# Exploring a minibinder for a Chloroflexota methyltransferase

The target is a methyltransferase, or possibly one domain of it, from an unclassified Chloroflexota bacterium.

Target sequence: MVHALKEAYRILTPNGTMMDMRPLSVDVPLEIIHTGGRDNAGMIDTSPGIEFDVAAEDAIASVLKEGLFFERNVENFDFTLFWKSIRAMQAYIEEKWKDDVIISEEVWRQAKKLLKMYRPQSKIRVGIQMKMGKYEKLG

Starting binder: MKMPKISKKELEKRVKKWLPNVTSFDQIIEDEEELKADPNARGVVIILADSDGKKVFMVYYPVKKK

A model of the two together, with the target as the first chain:
């Protein structure tokens, strides 16, 4: 990542802006939404991704410490995902988040129970924590 | 964790919050196929804008373990 940030510095005009956006490995609830509200099926363990979050933070801190960029703003926000079935969510995880998340048998069992209970008006909802930073090129 | 699937419209909305003068978005996706094929790659979106904040380039860089 440091090489990508230094390349960004090289190609930006003076006073140009660099922003980064990335997901955070923070545990989040697996929720079942329906017409009556939301039910929590349990927590999604995102801890396998923590070391990559640290690597990204360290890369940004490195280029700030070198004086390449000045930090203007940092913000967290939720990005919400929906699936109509357990199978659709599992396919997404296999394609996109293989080895990034851990969902226990109990959480899957509870999610299946809740989806069935509120059929056909039920969906899986997950809010991913996101981080966005704004940086200005110095020089 | 890897970058979730985010629409262009959602990305533009987030960029415009901090760069309200944006008049154009050029998207450069470095390699979604390579990112998908490398299970150790982690996605980060890098966004570059000139000093007046009117032209925006979106660049997709994997954060790799090494």
């Amino acid at each position: 990542m440091v090489h990508a940030l230094k390349e960004a510095y090289r190609i930006l005009t003076p006073n140009g802006t660099m922003m980064d956006m990335r997901p955070l490995s923070v545990d989040v609830p697996l929720e079942i939404i329906h017409t009556g509200g939301r039910d929590n099926a349990g927590m999604i363990d995102t801890s396998p991704g923590i070391e990559f979050d640290v690597a990204a933070e360290d890369a940004i801190a490195s280029v700030l410490k070198e004086g390449l960029f000045f930090e203007r703003n940092v913000e967290n926000f939720d990005f919400t995902l929906f699936w109509k079935s357990i199978r659709a969510m599992q396919a997404y995880i296999e394609e996109k988040w293989k080895d990034d998340v851990i969902i226990s048998e109990e959480v899957w069992r509870q999610a299946k129970k809740l989806l069935k209970m509120y059929r056909p008006q039920s969906k899986i909802r997950v809010g991913i924590q996101m981080k966005m930073g704004k940086y200005e090129k110095l020089g | 964790m890897k970058m979730p699937k985010i629409s262009k419209k959602e990305l533009e909305k987030r960029v415009k919050k901090w760069l309200p003068n944006v008049t154009s978005f050029d998207q450069i996706i470095e390699d979604e196929e390579e990112l998908k094929a490398d299970p150790n790659a982690r996605g980060v979106v890098i966004i570059l804008a000139d000093s007046d904040g009117k032209k925006v380039f979106m660049v997709y860089y994997p954060v790799k373990k090494k």

All structures here are computed, as is every verdict on whether binding rises, falls or holds; nothing is measured.

1. What happens on changing binder Met3 to Asp? This loop methionine lies against target Arg22, Pro23 and Met130. Result: the mutant ranks about level with the starting design, which remains the incumbent, the design to beat. Asp3 only grazes target Pro23 and Lys96, and neighbouring backbone hydrogen bonds to target Ser25 and Trp97 disappear. The contacts do not explain why these losses cost so little.

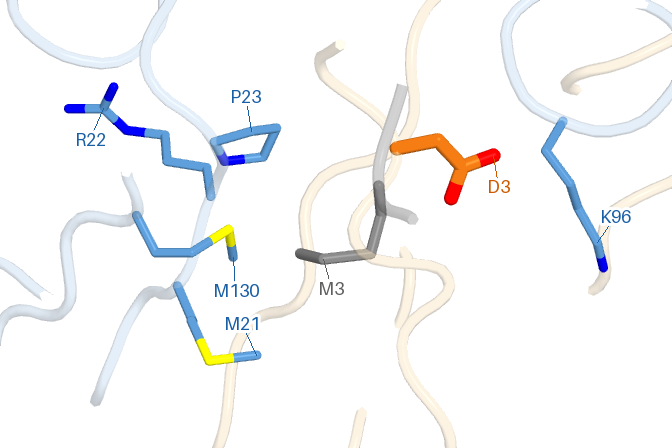
Binder Met3 to Asp near target Arg22, Pro23, Lys96 and Met130, with the old side chain gray, the new one orange and target residues blue. Here and below, any dashes link polar atoms that lie close in one sampled model; the text goes by what most predictions agree on, which may be fewer bonds.

2. What does changing binder Pro4 to Lys do? The proline sits in the same loop, touching target Pro23, Phe79 and Met130. Result: the mutant is predicted to bind more weakly and is dropped. Lys4 finds no lasting partner, and binder Met1 loses its hold on target Pro23, Ser25 and Thr46, although some contacts form elsewhere. A flexible, charged side chain probably suits this nonpolar patch less well than a compact ring.

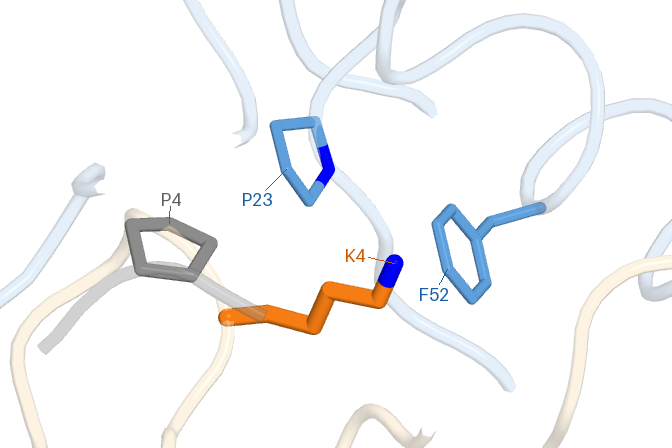
Binder Pro4 to Lys near target Pro23 and Phe52, with the old binder laid onto the new pose.

3. How does binder Ser51 to Lys fare? The serine, in a loop after the second strand, rests against target Asn15. Result: the modelled interaction is essentially unchanged, and the incumbent stays. Lys51 makes no consistent contact, which suggests that touching target Asn15 contributes little.

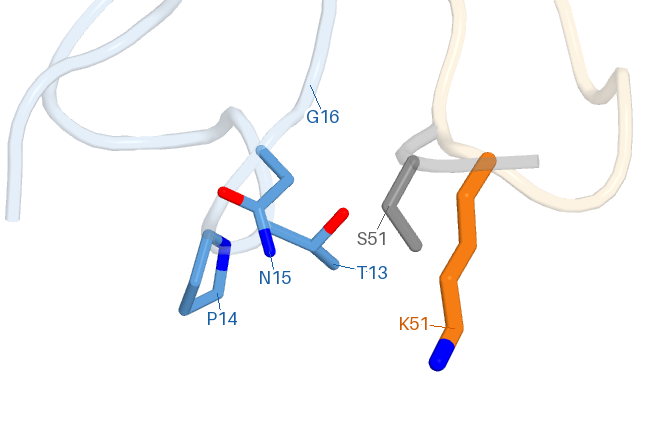
Binder Ser51 to Lys beside target Thr13, Pro14, Asn15 and Gly16.

4. What follows from changing binder Ala49 to Met? This second-strand alanine shares a backbone hydrogen bond with target Thr17. Result: the mutant ranks worse, so alanine stays. Met49 keeps the bond and adds packing against target Thr17, while binder Ser51 gains a backbone hydrogen bond to target Thr13. These gains leave the decline unexplained, a reminder that extra contact need not improve a design.

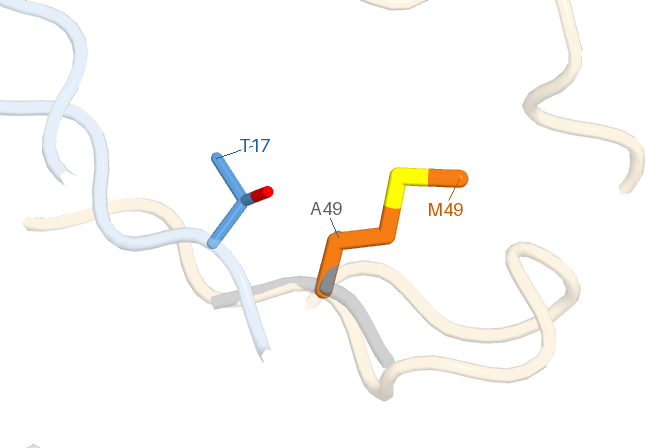
Binder Ala49 to Met beside target Thr17.

5. What if the binder combines Pro4 to Ile, Asp50 to Glu and Tyr61 to Asn? Pro4 touches target Pro23, Phe79 and Met130; loop residue Asp50 skims target Thr13, Gly16 and Thr17; and third-strand Tyr61 meets target Ala4. Result: the modelled interaction gets far weaker, and nothing is kept. The mutant cannot be placed reliably on the target, so there are no new contacts to interpret. Losing the proline may contribute, as in mutant 2, but the replacements cannot be separated.

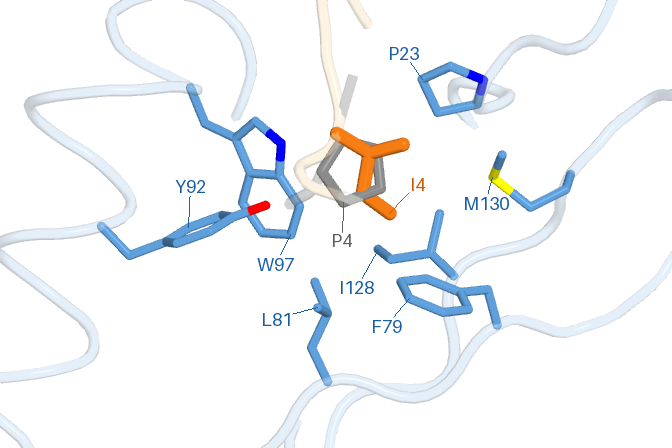
Binder Pro4 to Ile, with target residues including Pro23, Phe79, Trp97 and Met130.

6. Does changing binder Ser51 to Phe matter? A large aromatic ring replaces the small polar group next to target Asn15. Result: predicted binding holds steady, and serine is retained. Phe51 touches that same asparagine. Together with the lysine mutant, this suggests a position that accepts very different side chains.

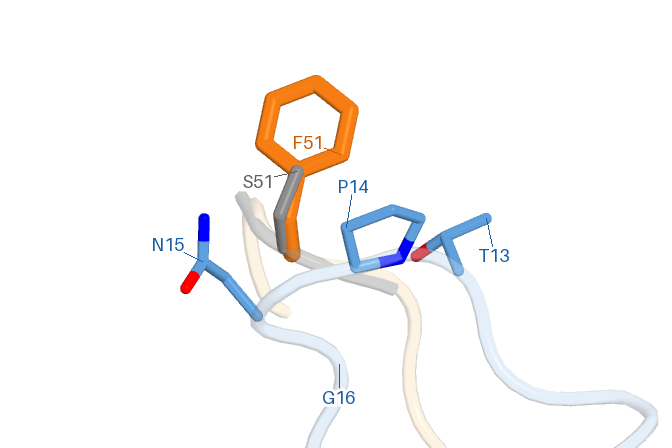
Binder Ser51 to Phe beside target Thr13, Pro14, Asn15 and Gly16.

7. How do binder Arg42 to Leu, Ala49 to Phe and Ser51 to Ile work together? Loop residue Arg42 touches target Phe52 and forms a salt bridge with target Asp100, while Ala49 and Ser51 meet target Thr17 and Asn15, respectively. Result: the mutant is predicted to bind more weakly and is set aside. Leu42 still touches target Phe52 but loses the salt bridge. Phe49 keeps its backbone bond and leans on target Thr17 and Met19, and Ile51 stays against target Asn15. The lost charge pairing could be responsible, as could bulk at position 49, echoing mutant 4.

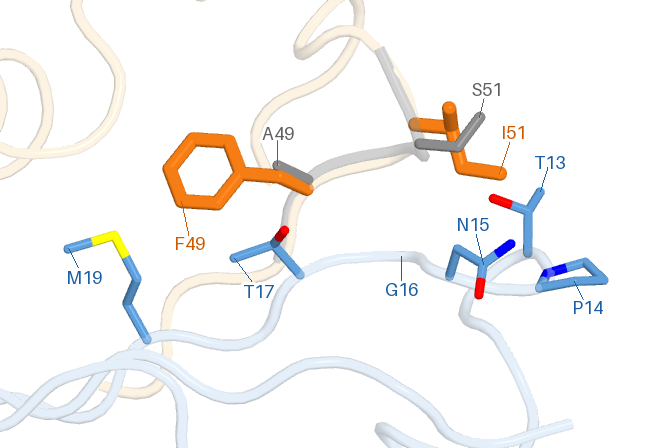
Binder Ser51 to Ile and Ala49 to Phe near target Asn15, Thr17 and Met19.

8. What comes of changing binder Val45 to Leu? This second-strand valine pairs with target Met21 through a backbone hydrogen bond. Result: the mutant is predicted to bind more tightly and becomes the incumbent. Leu45 preserves the bond and also packs against target Met21, although binder Met3 loses touch with target Met130. The longer side chain probably reaches nonpolar surface that valine cannot, reinforcing the strand pairing.

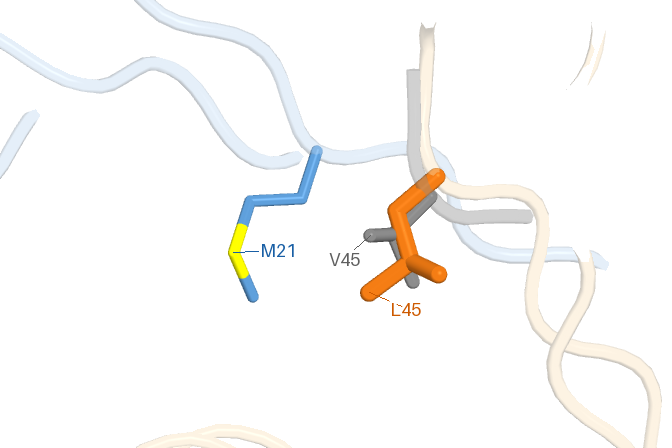
Binder Val45 to Leu beside target Met21.

9. What is the effect of binder Trp18 to Phe, Arg42 to His and Gly43 to Leu? Trp18, in the first helix, spreads over target Met19, Asn73 through Glu75, and Met132 through Lys134. Arg42 engages target Phe52 and Asp100, while second-strand Gly43 has no regular partner. Result: the modelled interaction gets stronger, and all three replacements join Leu45 in the incumbent. Phe18 covers a smaller patch, target Met19, Glu75 and Met132, and retains a backbone hydrogen bond to target Lys134. His42 stays against target Phe52 and trades the salt bridge with Asp100 for a hydrogen bond, while Leu43 brushes target Arg22 and Pro23. The overall fit may be better, but no single replacement can take the credit.

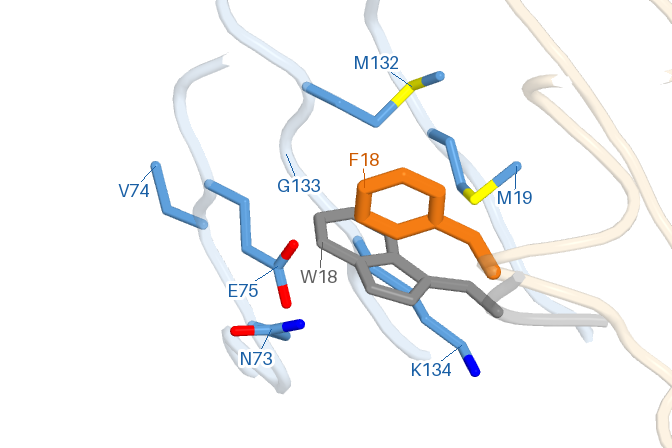
Binder Trp18 to Phe among target residues including Met19, Glu75, Met132 and Lys134.

10. Where do binder Met3 to Phe, Ile6 to Phe and Ile46 to Leu lead? Met3 now touches target Met21 and Pro23, loop residue Ile6 meets target Phe79, and second-strand Ile46 only skims target Leu5 and Met18 through Asp20. Result: this combination ranks worse and is discarded. Phe3 adds target Arg22 and Met130, Phe6 adds target Met21, Phe77 and Met130, and Leu46 settles against target Leu5 and Asp20. However, binder Lys5 loses its backbone hydrogen bond to target Tyr92, its salt bridge with Glu95 and its contact with Lys96. The added bulk may shift the loop away from that target helix.

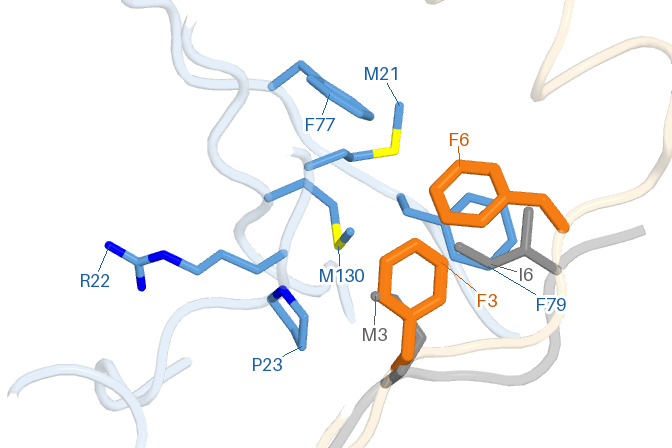
Binder Met3 to Phe and Ile6 to Phe near target Met21, Pro23, Phe77, Phe79 and Met130.

11. What does binder Met3 to Phe do alone? The methionine again starts against target Met21 and Pro23. Result: the ranking hardly moves, and the incumbent stands. Phe3 adds target Arg22 and Met130 to those contacts without evident benefit. The previous decline therefore probably involves Phe6, Leu46 or an interplay among the replacements.

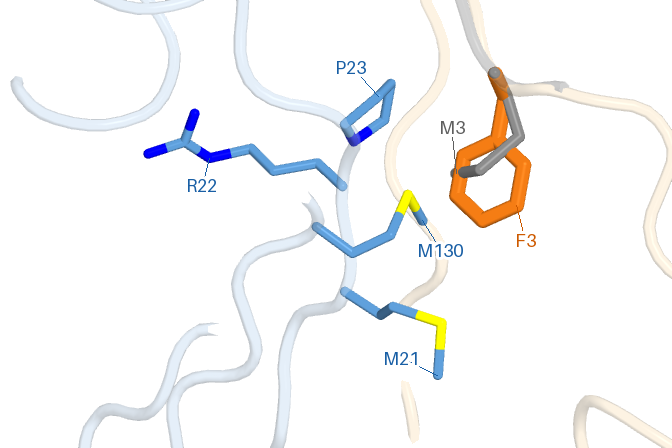
Binder Met3 to Phe beside target Met21, Arg22, Pro23 and Met130.

12. And if binder Met3 to Phe comes with Arg14 to Leu and Ile46 to Leu? Met3 and Ile46 start as in mutant 10, while helix residue Arg14 lies against target Phe77 and hydrogen bonds to the backbone of target Asp78. Result: the mutant is predicted to bind far more weakly and is not kept. Leu14 touches target Met21 and Phe77, but its side chain cannot make that hydrogen bond. Phe3 sits on target Met21, Arg22 and Met130, Leu46 meets target Leu5 and Asp20, and binder Lys2 loses its bond to target Lys98. Removing the arginine is a plausible cause, though Leu46 remains a suspect too.

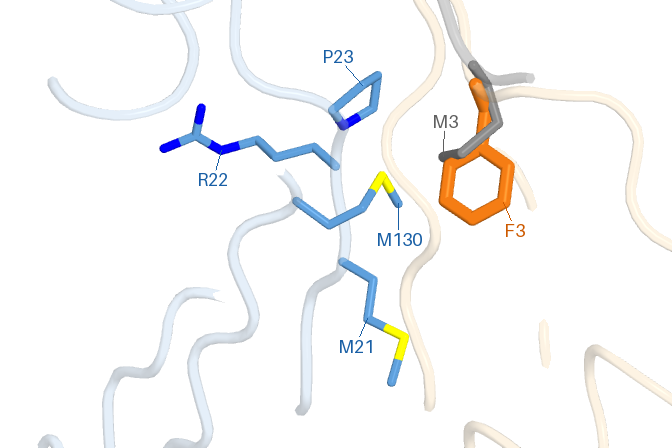
Binder Met3 to Phe in the combined mutant, with target Met21, Arg22, Pro23 and Met130.

13. How does the design respond to binder Val63 to Ile? This loop valine contacts Phe52 and Ala56 on a target helix. Result: predicted binding is much the same, so valine remains. Ile63 touches the same residues, and its extra carbon apparently finds nothing more to do.

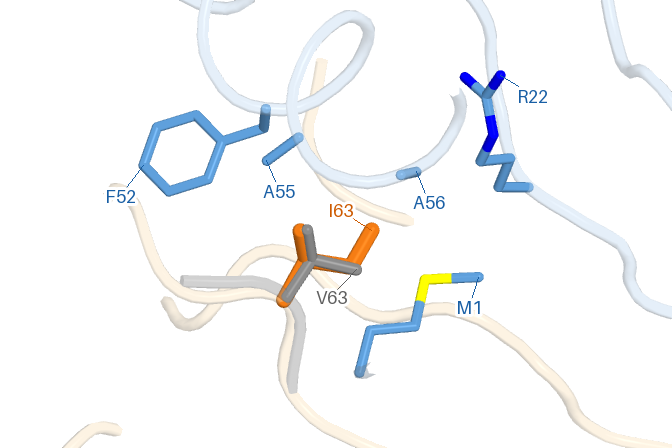
Binder Val63 to Ile near target Phe52, Ala55 and Ala56.

14. What about binder Ile6 to Lys, Arg14 to Lys and Leu19 to Val? Ile6 touches target Phe79, Arg14 engages target Phe77 and Asp78, and Leu19, just past the helix, rests on target Thr17 and Met19. Result: the mutant ranks far worse, leaving the incumbent in place. No trustworthy bound arrangement emerges, so contacts cannot supply the reason. Putting a charge beside the target's phenylalanine and shortening the leucine could both disrupt nonpolar packing, and lysine may not reproduce arginine's hydrogen bond.

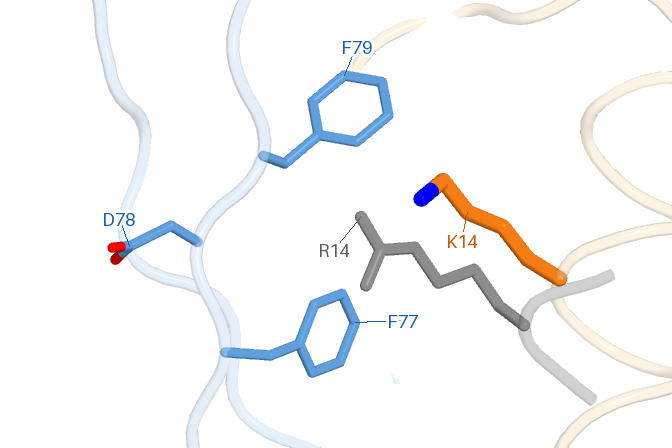
Binder Arg14 to Lys, with target Phe77, Asp78 and Phe79.

15. Does binder Tyr61 to Val alter the prediction? In the incumbent, this strand tyrosine touches target Met1 and Ala4. Result: the modelled interaction stays about as strong, and tyrosine is retained. Val61 keeps only target Ala4, but binder Val63 picks up target Met1. That compensation may be why the large ring appears dispensable.

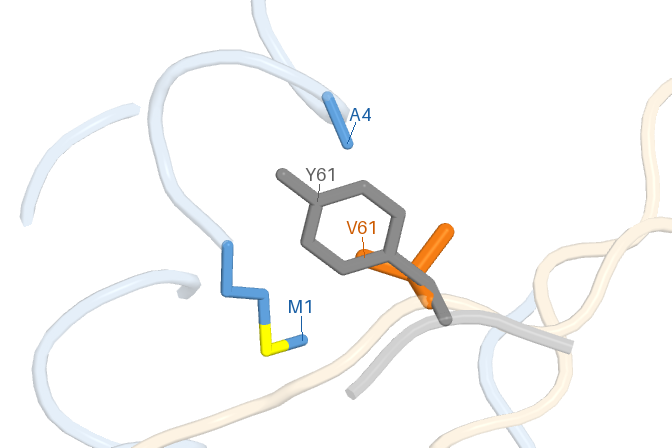
Binder Tyr61 to Val beside target Met1 and Ala4.

16. What happens with binder Lys65 to Ala? Near the chain's end, the lysine lies against target Glu51 and Phe52 and forms a salt bridge with the glutamate. Result: the two designs rank about equally, and the incumbent carries on. Ala65 touches both residues without the salt bridge. Charge pairs open to water often contribute little, which may be the case here.

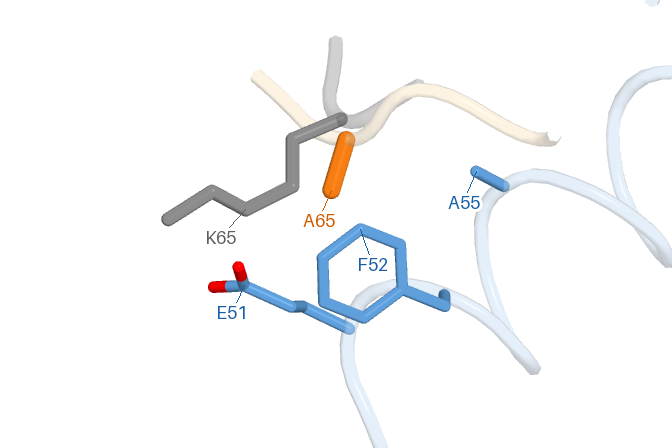
Binder Lys65 to Ala near target Glu51, Phe52 and Ala55.

17. How does the binder fare with Glu10 to Pro, Phe18 to Tyr and Leu19 to Lys? Helix residue Glu10 touches target Phe79, Phe18 covers target Met19, Glu75 and Met132, and Leu19 meets target Thr17 and Met19. Result: much weaker binding is predicted, and the mutant is dropped. Pro10 has no stable contact, and Lys19 merely grazes target Thr17, although Tyr18 gains a hydrogen bond to target Glu75. Proline may disturb the helix and lysine gives up nonpolar packing, but each replacement's share is unknown.

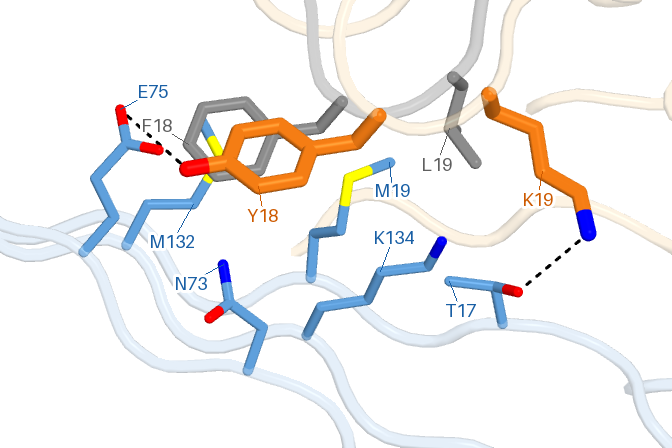
Binder Phe18 to Tyr and Leu19 to Lys near target Thr17, Met19, Glu75 and Lys134.

The best design overall is mutant 9, which carries Trp18 to Phe, Arg42 to His, Gly43 to Leu and Val45 to Leu. It ranks far better than the start, and its interface is predicted with confidence.

Final binder: MKMPKISKKELEKRVKKFLPNVTSFDQIIEDEEELKADPNAHLVLIILADSDGKKVFMVYYPVKKK

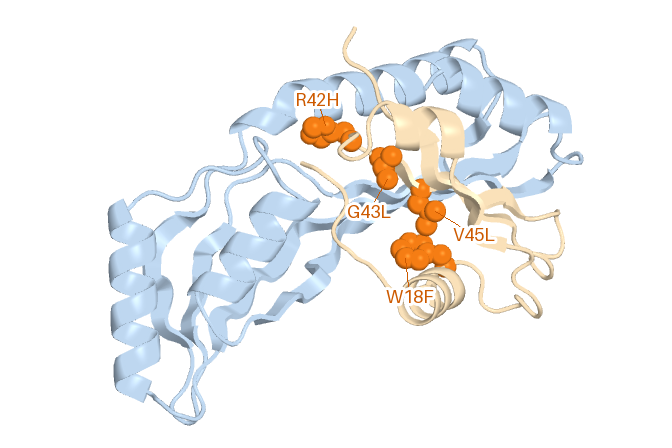
The final complex, with the target pale blue, the binder pale orange and side chains that differ from the start as orange spheres.

For this target, the predictions favor a binder strand whose positions 45, 47 and 49 pair with the backbone of target Met21, Met19 and Thr17, surrounded by nonpolar side chains of suitable size. Binder Leu45 has the clearest support, as the only replacement to help on its own. Binder Phe18 over target Met19 and Met132, His42 against target Phe52 and Asp100, and Leu43 are favored as a group.

The predictions also favor keeping binder Pro4 against target Pro23, Phe79 and Met130, and a small residue at binder position 49. With less certainty, because the evidence comes from combined replacements, they favor aliphatic side chains at binder positions 6 and 19, arginine at 14, and an opening loop that lets Lys5 reach target Tyr92 and Glu95.

The binder changes to avoid are lysine at 4, bulk at 49 and, more tentatively, lysine at 6 or 19 and proline at 10. Binder positions 3, 51, 61, 63 and 65 tolerate the single replacements tried, but gain no predicted binding from them.